The starting design was a helical minibinder of 93 residues, modelled against a transporter from Gammaproteobacteria whose sequence here may represent a single domain.

Target sequence: MNNADQPQPLTAEQPKNPLHGFTLEQILNSLLSHYGGYPALAAQIKIKCFIENPSVKSSLKFLRKTPWARTEVETLFIRLRLYR

Starting design: SKEDREAIKKAVSSNPELRKVLKERDADKVIAFLEKHSKEVKLPAELLKLMKEVQGPEGAKRGLEHALASRNPEEGLVQLMFDTLEYHLDQQQ

Here is the predicted structure of the unmutated complex.
């Protein structure tokens, strides 16, 4: 007997908060590793701190003060399933 | 500071034409309004300039798109400009 008639919610198989246990620095470093550096990350999220003299330190400083940009970074991390 | 945020809020809320443009939720129209009317909306116009300097022109537009997509675009703009100012001031330490 097949259970195909009972749909599973897409979020039931994922953590309630996939960011839980990850610092912003870990999220940023995971994206940098995934893309192979700042040039490719900057192509995805076009902000100056990823383009001009980028560093993890300066990026974190900006992201901590800029909620919309932090949200873009966190959303990309989740979309790419890097929390696994 | 609290005083800076309140000053931004007053400058944005006191101009009826800016409030009208914000309700359209169009980043290009908001940028055009602030640049065209920079003397009437002096503080918001200067903060747009700062946004471009801090985030680059594409980042400034993207941030504005987020602010305008919020539940209250007027409050979204106020918060965006305040966050930009706070970041800028922190960079000068």
């Amino acid at each position: 007997m097949n259970n195909a008639d009972q749909p599973q919610p897409l979020t039931a198989e994922q953590p309630k908060n996939p960011l839980h246990g990850f610092t912003l620095e870990q999220i940023l470093n995971s994206l940098l590793s995934h893309y192979g550096g700042y040039p490719a990350l900057a192509a995805q999220i076009k902000i100056k701190c990823f383009i001009e003299n980028p560093s993890v330190k300066s990026s974190l400083k900006f992201l901590r003060k800029t909620p919309w940009a932090r949200t873009e970074v966190e959303t990309l991390f989740i979309r790419l399933r890097l929390y696994r | 500071s609290k005083e800076d945020r309140e000053a931004i809020k007053k400058a944005v809320s006191s101009n009826p034409e800016l409030r009208k443009v914000l309700k359209e939720r169009d980043a290009d129209k908001v940028i055009a309004f602030l640049e065209k009317h920079s003397k009437e909306v002096k503080l918001p116009a200067e903060l747009l300039k700062l946004m471009k300097e801090v985030q680059g022109p594409e980042g400034a537009k993207r941030g504005l798109e987020h602010a305008l997509a919020s539940r209250n675009p007027e409050e979204g703009l106020v918060q965006l400009m305040f966050d930009t100012l706070e970041y800028h001031l922190d960079q000068q330490q």

Every structure and every change in binding described here was predicted by computation, and none was measured.

The binder met the target through its fourth, fifth and sixth helices. On helix 4, E53 made a backbone hydrogen bond to target K48, and V54 rested against target F62. Binder Q55 paired its backbone with that of target K48, lay against target F62 and W68, and hydrogen-bonded to that tryptophan. On helix 5, E58 leaned on K46 in a target loop, while G59 formed a main-chain hydrogen bond with the same lysine. Farther along, binder R62 and H66 both lay against target W68 and E72, the arginine forming a salt bridge with the glutamate and the histidine a hydrogen bond. On helix 6, D83 touched target P67, Y87 sat among target K61, F62 and K65, and Q91 hydrogen-bonded to target K61.

Each candidate was made from the parent sequence, meaning the best design up to that point, and was compared with it. All mutations were in the binder.

R62I, on helix 5, was predicted to diminish binding. Isoleucine still lay against target W68 and E72, and binder H66 picked up a contact with target T71, but the salt bridge to E72 was gone. A hydrocarbon side chain can cover part of a tryptophan ring while offering nothing to a neighboring carboxylate, so the lost charge pairing was a likely cost. The parent sequence kept R62.

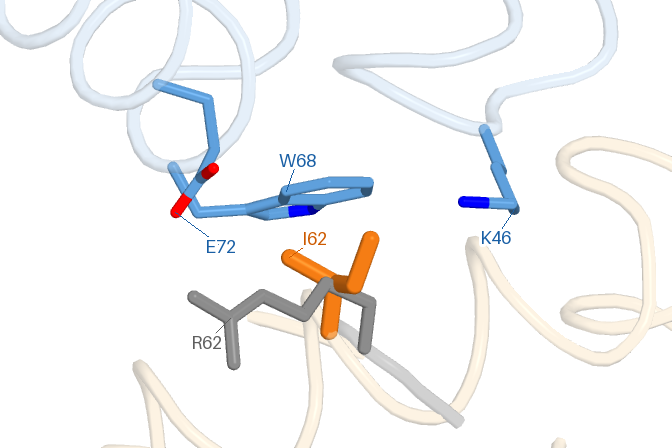
R62I is shown with the old side chain in gray, the new one in orange, and target K46, W68 and E72 in blue. Throughout, dashed lines are the polar contacts of just the one model drawn; the description keeps to bonds found in a majority of the models.

Q91L, on helix 6, left predicted binding about the same. The glutamine's hydrogen bond to target K61 gave way to a nonpolar contact with that residue, whose long carbon stem can accommodate a leucine. Either the two interactions were of similar worth or neither mattered much. The mutation was not carried forward.

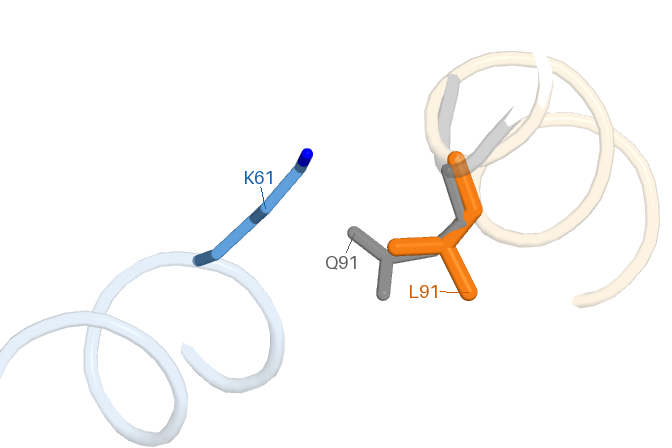
Binder mutation Q91L is shown beside target K61.

The R19K candidate was less likely to bind, by the model. This position lay on helix 2, and neither arginine nor lysine made a lasting contact with the target. The positive charge was conserved, and the interface contacts did not explain the result. R19 stayed.

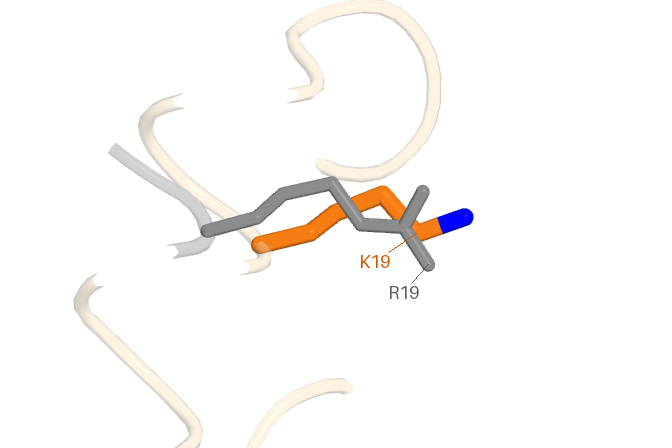
R19K is shown with no target residue near enough to be drawn.

H66W was computed to be strongly unfavorable. The histidine on helix 5 had fitted against target W68 and E72 and hydrogen-bonded to the glutamate, whereas the tryptophan candidate could not be placed on the target with confidence. The much larger ring may have crowded the site or been unable to present its NH at the same angle, though there was no reliable structure to confirm either idea.

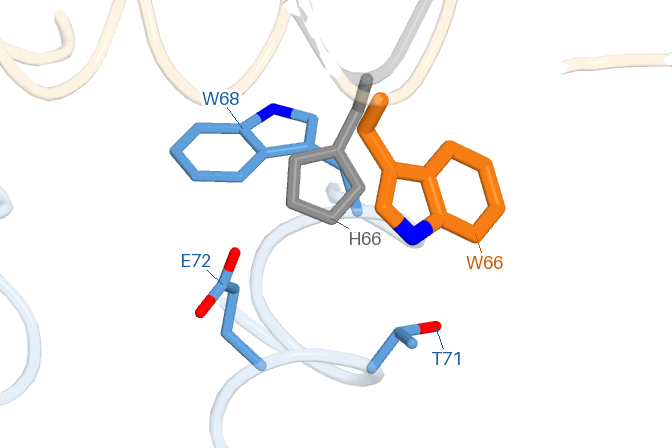
H66W is shown with target W68, T71 and E72.

With R62Q, the binder became far less likely to bind, by the model. Arginine had spanned target W68 and E72, and without it no dependable binding arrangement emerged. Glutamine can donate hydrogen bonds, but it is shorter and uncharged, which suggested that polarity alone could not stand in for the arginine and its salt bridge.

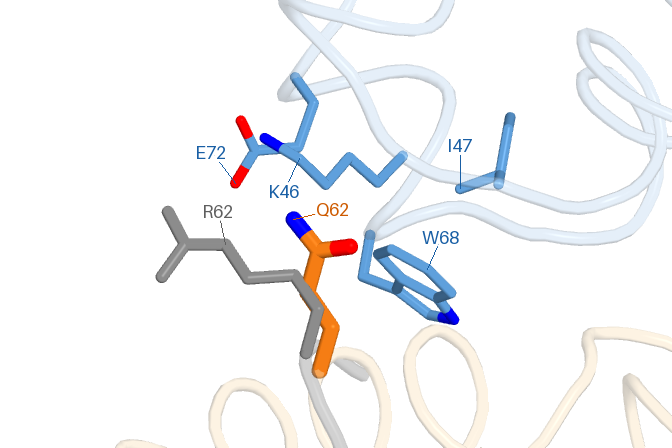
R62Q appears alongside target K46, I47, W68 and E72.

The E58I mutation on helix 5 was computed to be unfavorable. Glutamate had rested against target K46, which isoleucine only grazed, and the main-chain hydrogen bond between binder Q55 and target K48 also disappeared. Removing a negative charge beside a lysine probably cost some attraction, and the branched side chain may have disturbed the nearby backbone pairing. The candidate was set aside.

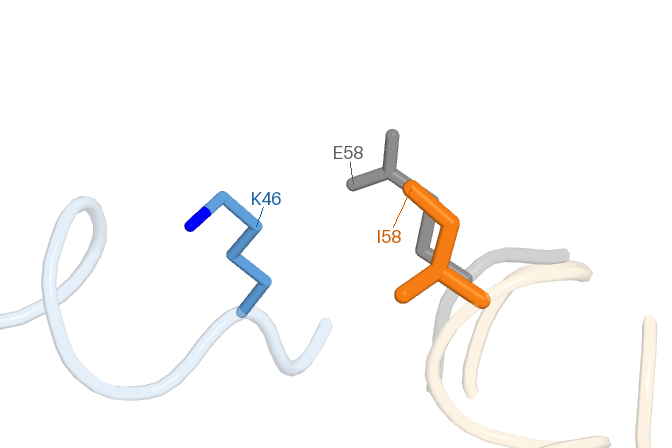
E58I is shown next to target K46.

R62K was predicted to diminish binding sharply. Although lysine preserved the charge, the arginine's contacts with target W68 and E72 gave way to a complex too uncertain to interpret. Positive charge was evidently not enough. Arginine reaches farther and ends in a flat guanidinium group that can lie against an aromatic ring while engaging a carboxylate, a combination that lysine's small amino group may have failed to supply.

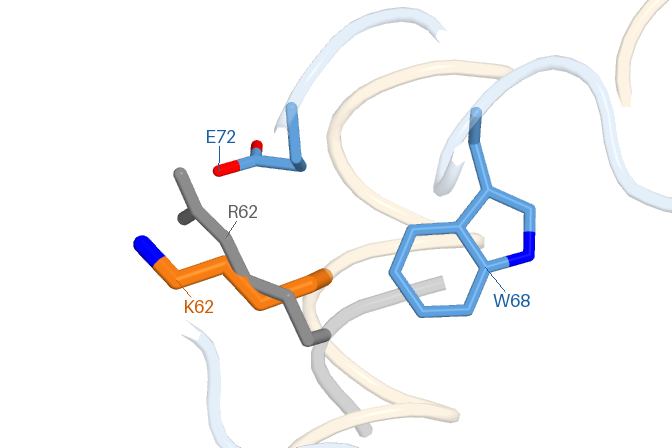
R62K is drawn with target W68 and E72.

On helix 4, V54Y made the design less likely to bind, by the model. Valine had sat against target F62, while tyrosine, despite its size, only brushed target F62 and K48. An aromatic ring can look like a natural partner for phenylalanine, but the space here seemed better suited to a compact side chain. The parent sequence retained V54.

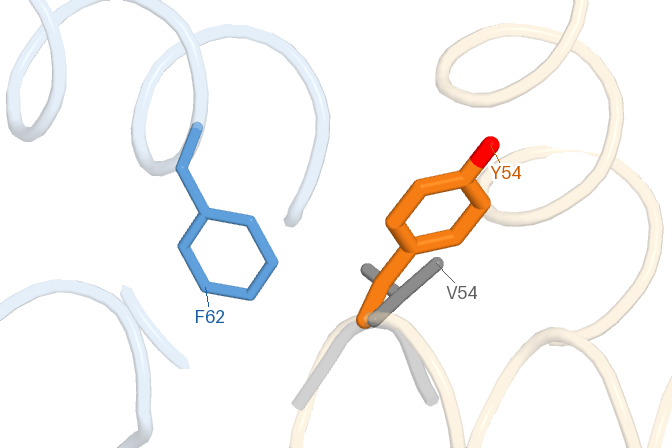
V54Y is shown beside target F62.

R62P was computed to be unfavorable. Proline stayed in touch with target W68 but gave up E72 and the salt bridge. Other contacts shifted too: binder P57 came to rest on target K46 and I51, while binder Q55 left target F62 and binder Q91 lost its hydrogen bond to target K61. Proline lacks the backbone NH that a helix normally uses, so it may have altered how helix 5 sat. The contacts did not show why proline and isoleucine were less damaging than glutamine and lysine.

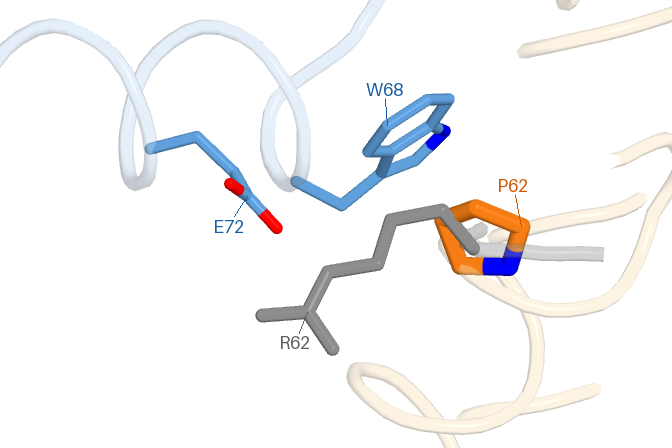
R62P appears with target W68 and E72.

A large loss of binding was predicted for Y87D, on helix 6. The tyrosine had lain among target K61, F62 and K65, and the aspartate candidate had no trustworthy placement. An acid might seem attractive near two lysines, but aspartate is too short and polar to replace a broad ring against a phenylalanine and the lysines' carbon stems. That lost surface probably outweighed any charge attraction.

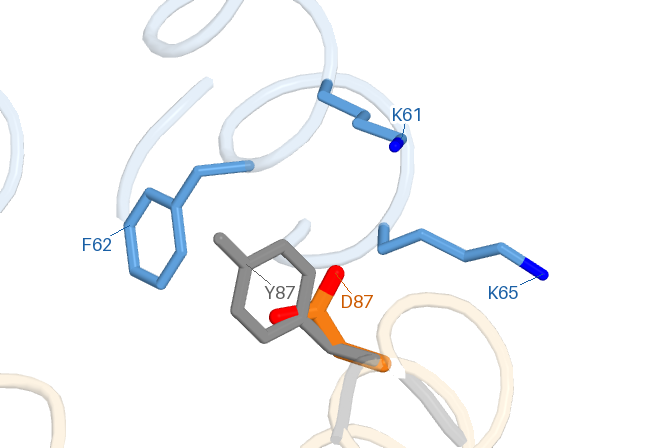
Y87D is laid onto the earlier design's pose, with target K61, F62 and K65 drawn.

Q91M was computed to be roughly neutral. Methionine traded the hydrogen bond to target K61 for simple side-chain contact, much as leucine had. This strengthened the inference that the hydrogen bond was replaceable, but with no gain to carry forward, the parent sequence kept Q91.

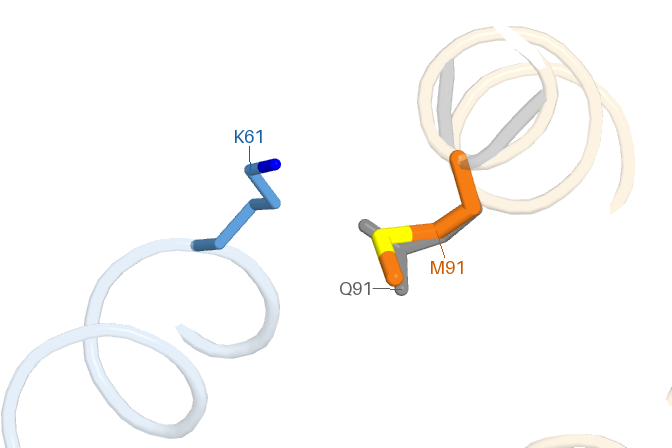
Q91M is shown next to target K61.

The V54A candidate was much less likely to bind, by the model. Trimming valine to alanine removed the branches available to meet target F62, and the binder no longer settled into a convincing position. Together with the tyrosine result, this suggested a narrow size preference, with alanine too small to fill the space and tyrosine poorly shaped for it.

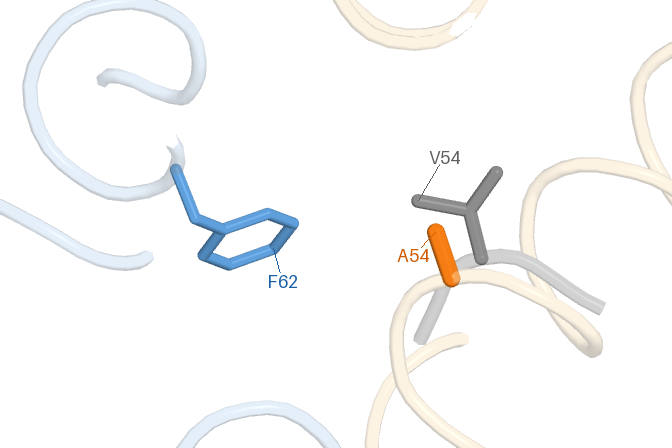
V54A is drawn with target F62.

For Q91H, the computed effect was strongly unfavorable. Histidine touched target K61 without the original hydrogen bond, and a new salt bridge appeared between binder D90 and target K65. These contacts did not account for the drop, since leucine and methionine had lost the same hydrogen bond without penalty. An added salt bridge was no guarantee of a better prediction.

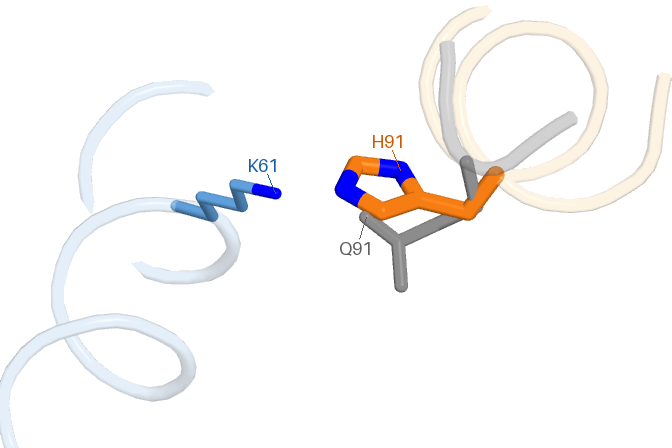
Q91H appears beside target K61.

E58D was predicted to boost binding. Aspartate lay against target K46 just as glutamate had, so the contacts alone did not reveal the advantage. It kept the negative charge that isoleucine had removed, on a side chain one carbon shorter than glutamate's, and may have held that charge near the lysine with less flexibility to give up. This candidate became the parent sequence.

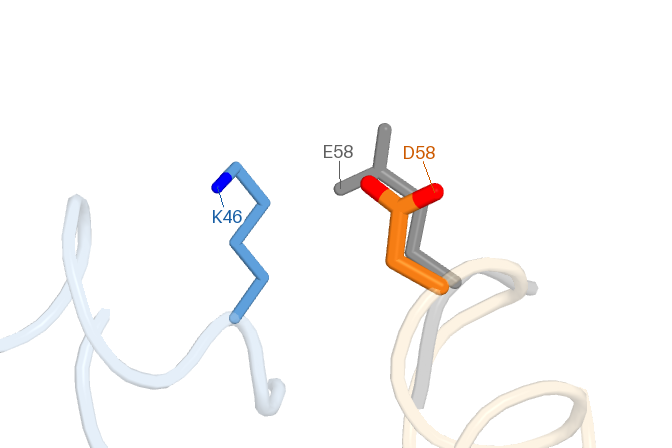
E58D is shown with target K46.

Y87F, made on the parent sequence carrying D58, produced no appreciable change in predicted binding. In that parent the tyrosine lay against target F62 and K65, and phenylalanine kept both while also reaching target K61. The hydroxyl therefore appeared dispensable, and the contrast with aspartate pointed to the ring as the useful part. Y87 was retained.

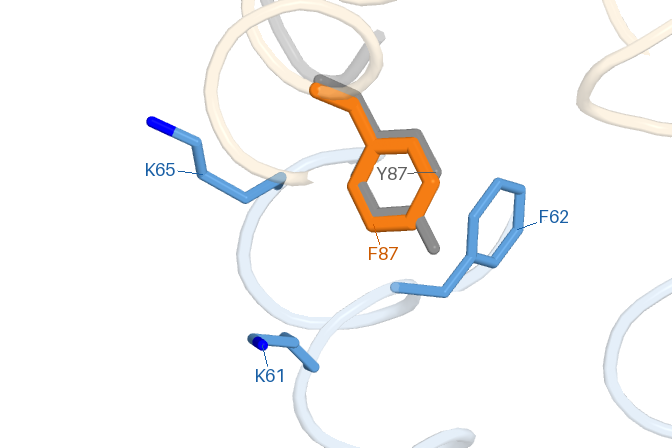
Y87F is drawn among target K61, F62 and K65.

V54H was predicted to diminish binding greatly. Histidine lost the valine's contact with target F62 and made only a glancing one with target K48. A flat, polar ring was probably a poor substitute for a compact hydrocarbon against phenylalanine. Smaller and larger replacements alike had now fared worse than valine, which stayed in place.

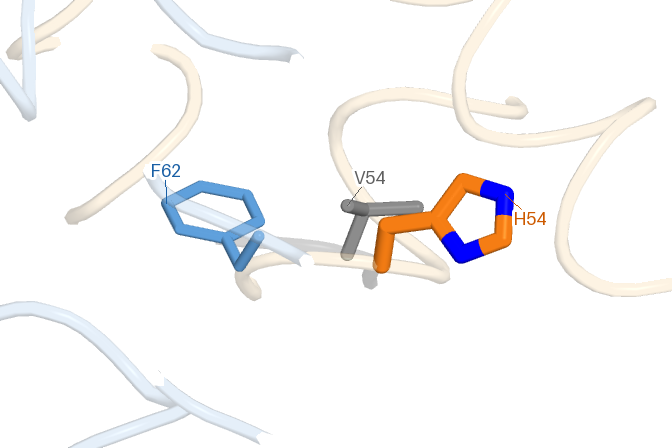
V54H is shown next to target F62.

Q55M, on helix 4, was computed to be favorable. Methionine preserved the main-chain hydrogen bond with target K48 and the contacts with target F62 and W68. The glutamine's hydrogen bond to W68, seen in the starting design, was already absent in the parent sequence. A flexible, nonpolar side chain of similar length plausibly suited those aromatic rings better than an amide did. The mutation was carried forward.

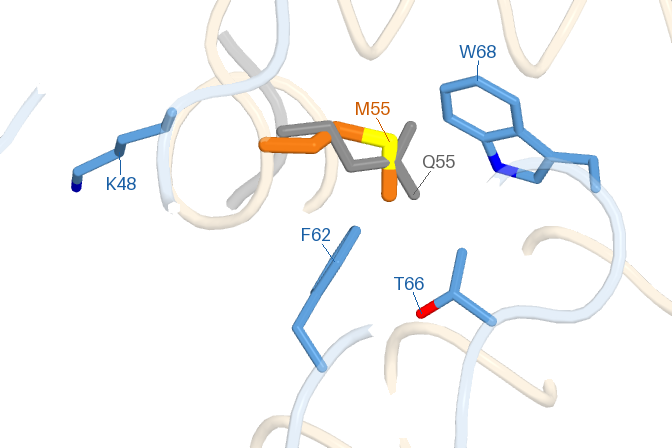
Q55M appears with target K48, F62, T66 and W68.

The best design overall combined E58D and Q55M. By the model, it was far more likely to bind than the starting design, and its interface was predicted with confidence.

Final design: SKEDREAIKKAVSSNPELRKVLKERDADKVIAFLEKHSKEVKLPAELLKLMKEVMGPDGAKRGLEHALASRNPEEGLVQLMFDTLEYHLDQQQ

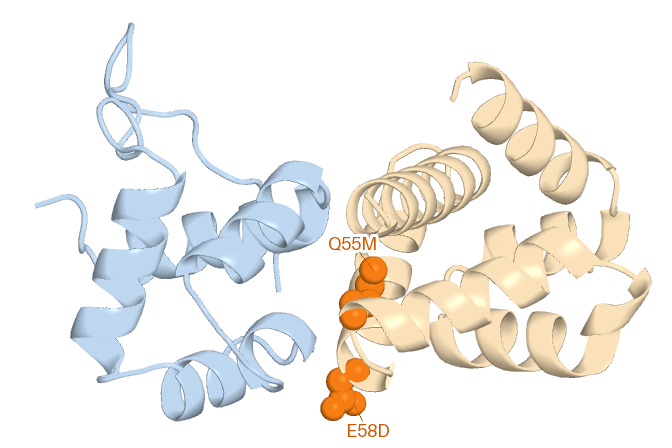
The whole final complex is shown with the target in pale blue, the binder in pale orange, and the side chains changed by Q55M and E58D as orange spheres.

The predictions favored a binder that covered target F62 and W68 with well-fitted nonpolar groups and matched the charges around them. On the binder, that meant a compact valine at 54, methionine at 55 and an aromatic ring at 87, where tyrosine and phenylalanine served about equally. Facing target W68 and E72, they favored arginine at binder position 62 over every replacement tried, and histidine over tryptophan at 66. Beside target K46, an acidic residue at binder position 58 did best, with aspartate ahead of glutamate. Backbone hydrogen bonds from binder E53 and M55 to target K48, and from binder G59 to target K46, persisted in the final design and appeared worth preserving.

The changes to avoid, by these predictions, were shrinking binder position 54 or giving it a ring, putting isoleucine at 58, treating lysine as equivalent to arginine at 62, adding tryptophan's bulk at 66, and exchanging the ring at 87 for a small acid. The starting contacts of binder D83 and Q91 were absent from the final interface and seemed less central. Even so, position 91 tolerated leucine and methionine but not histidine, and R19K was computed to be unfavorable with no steady target contact, so positions outside the main interface could not be assumed free to change.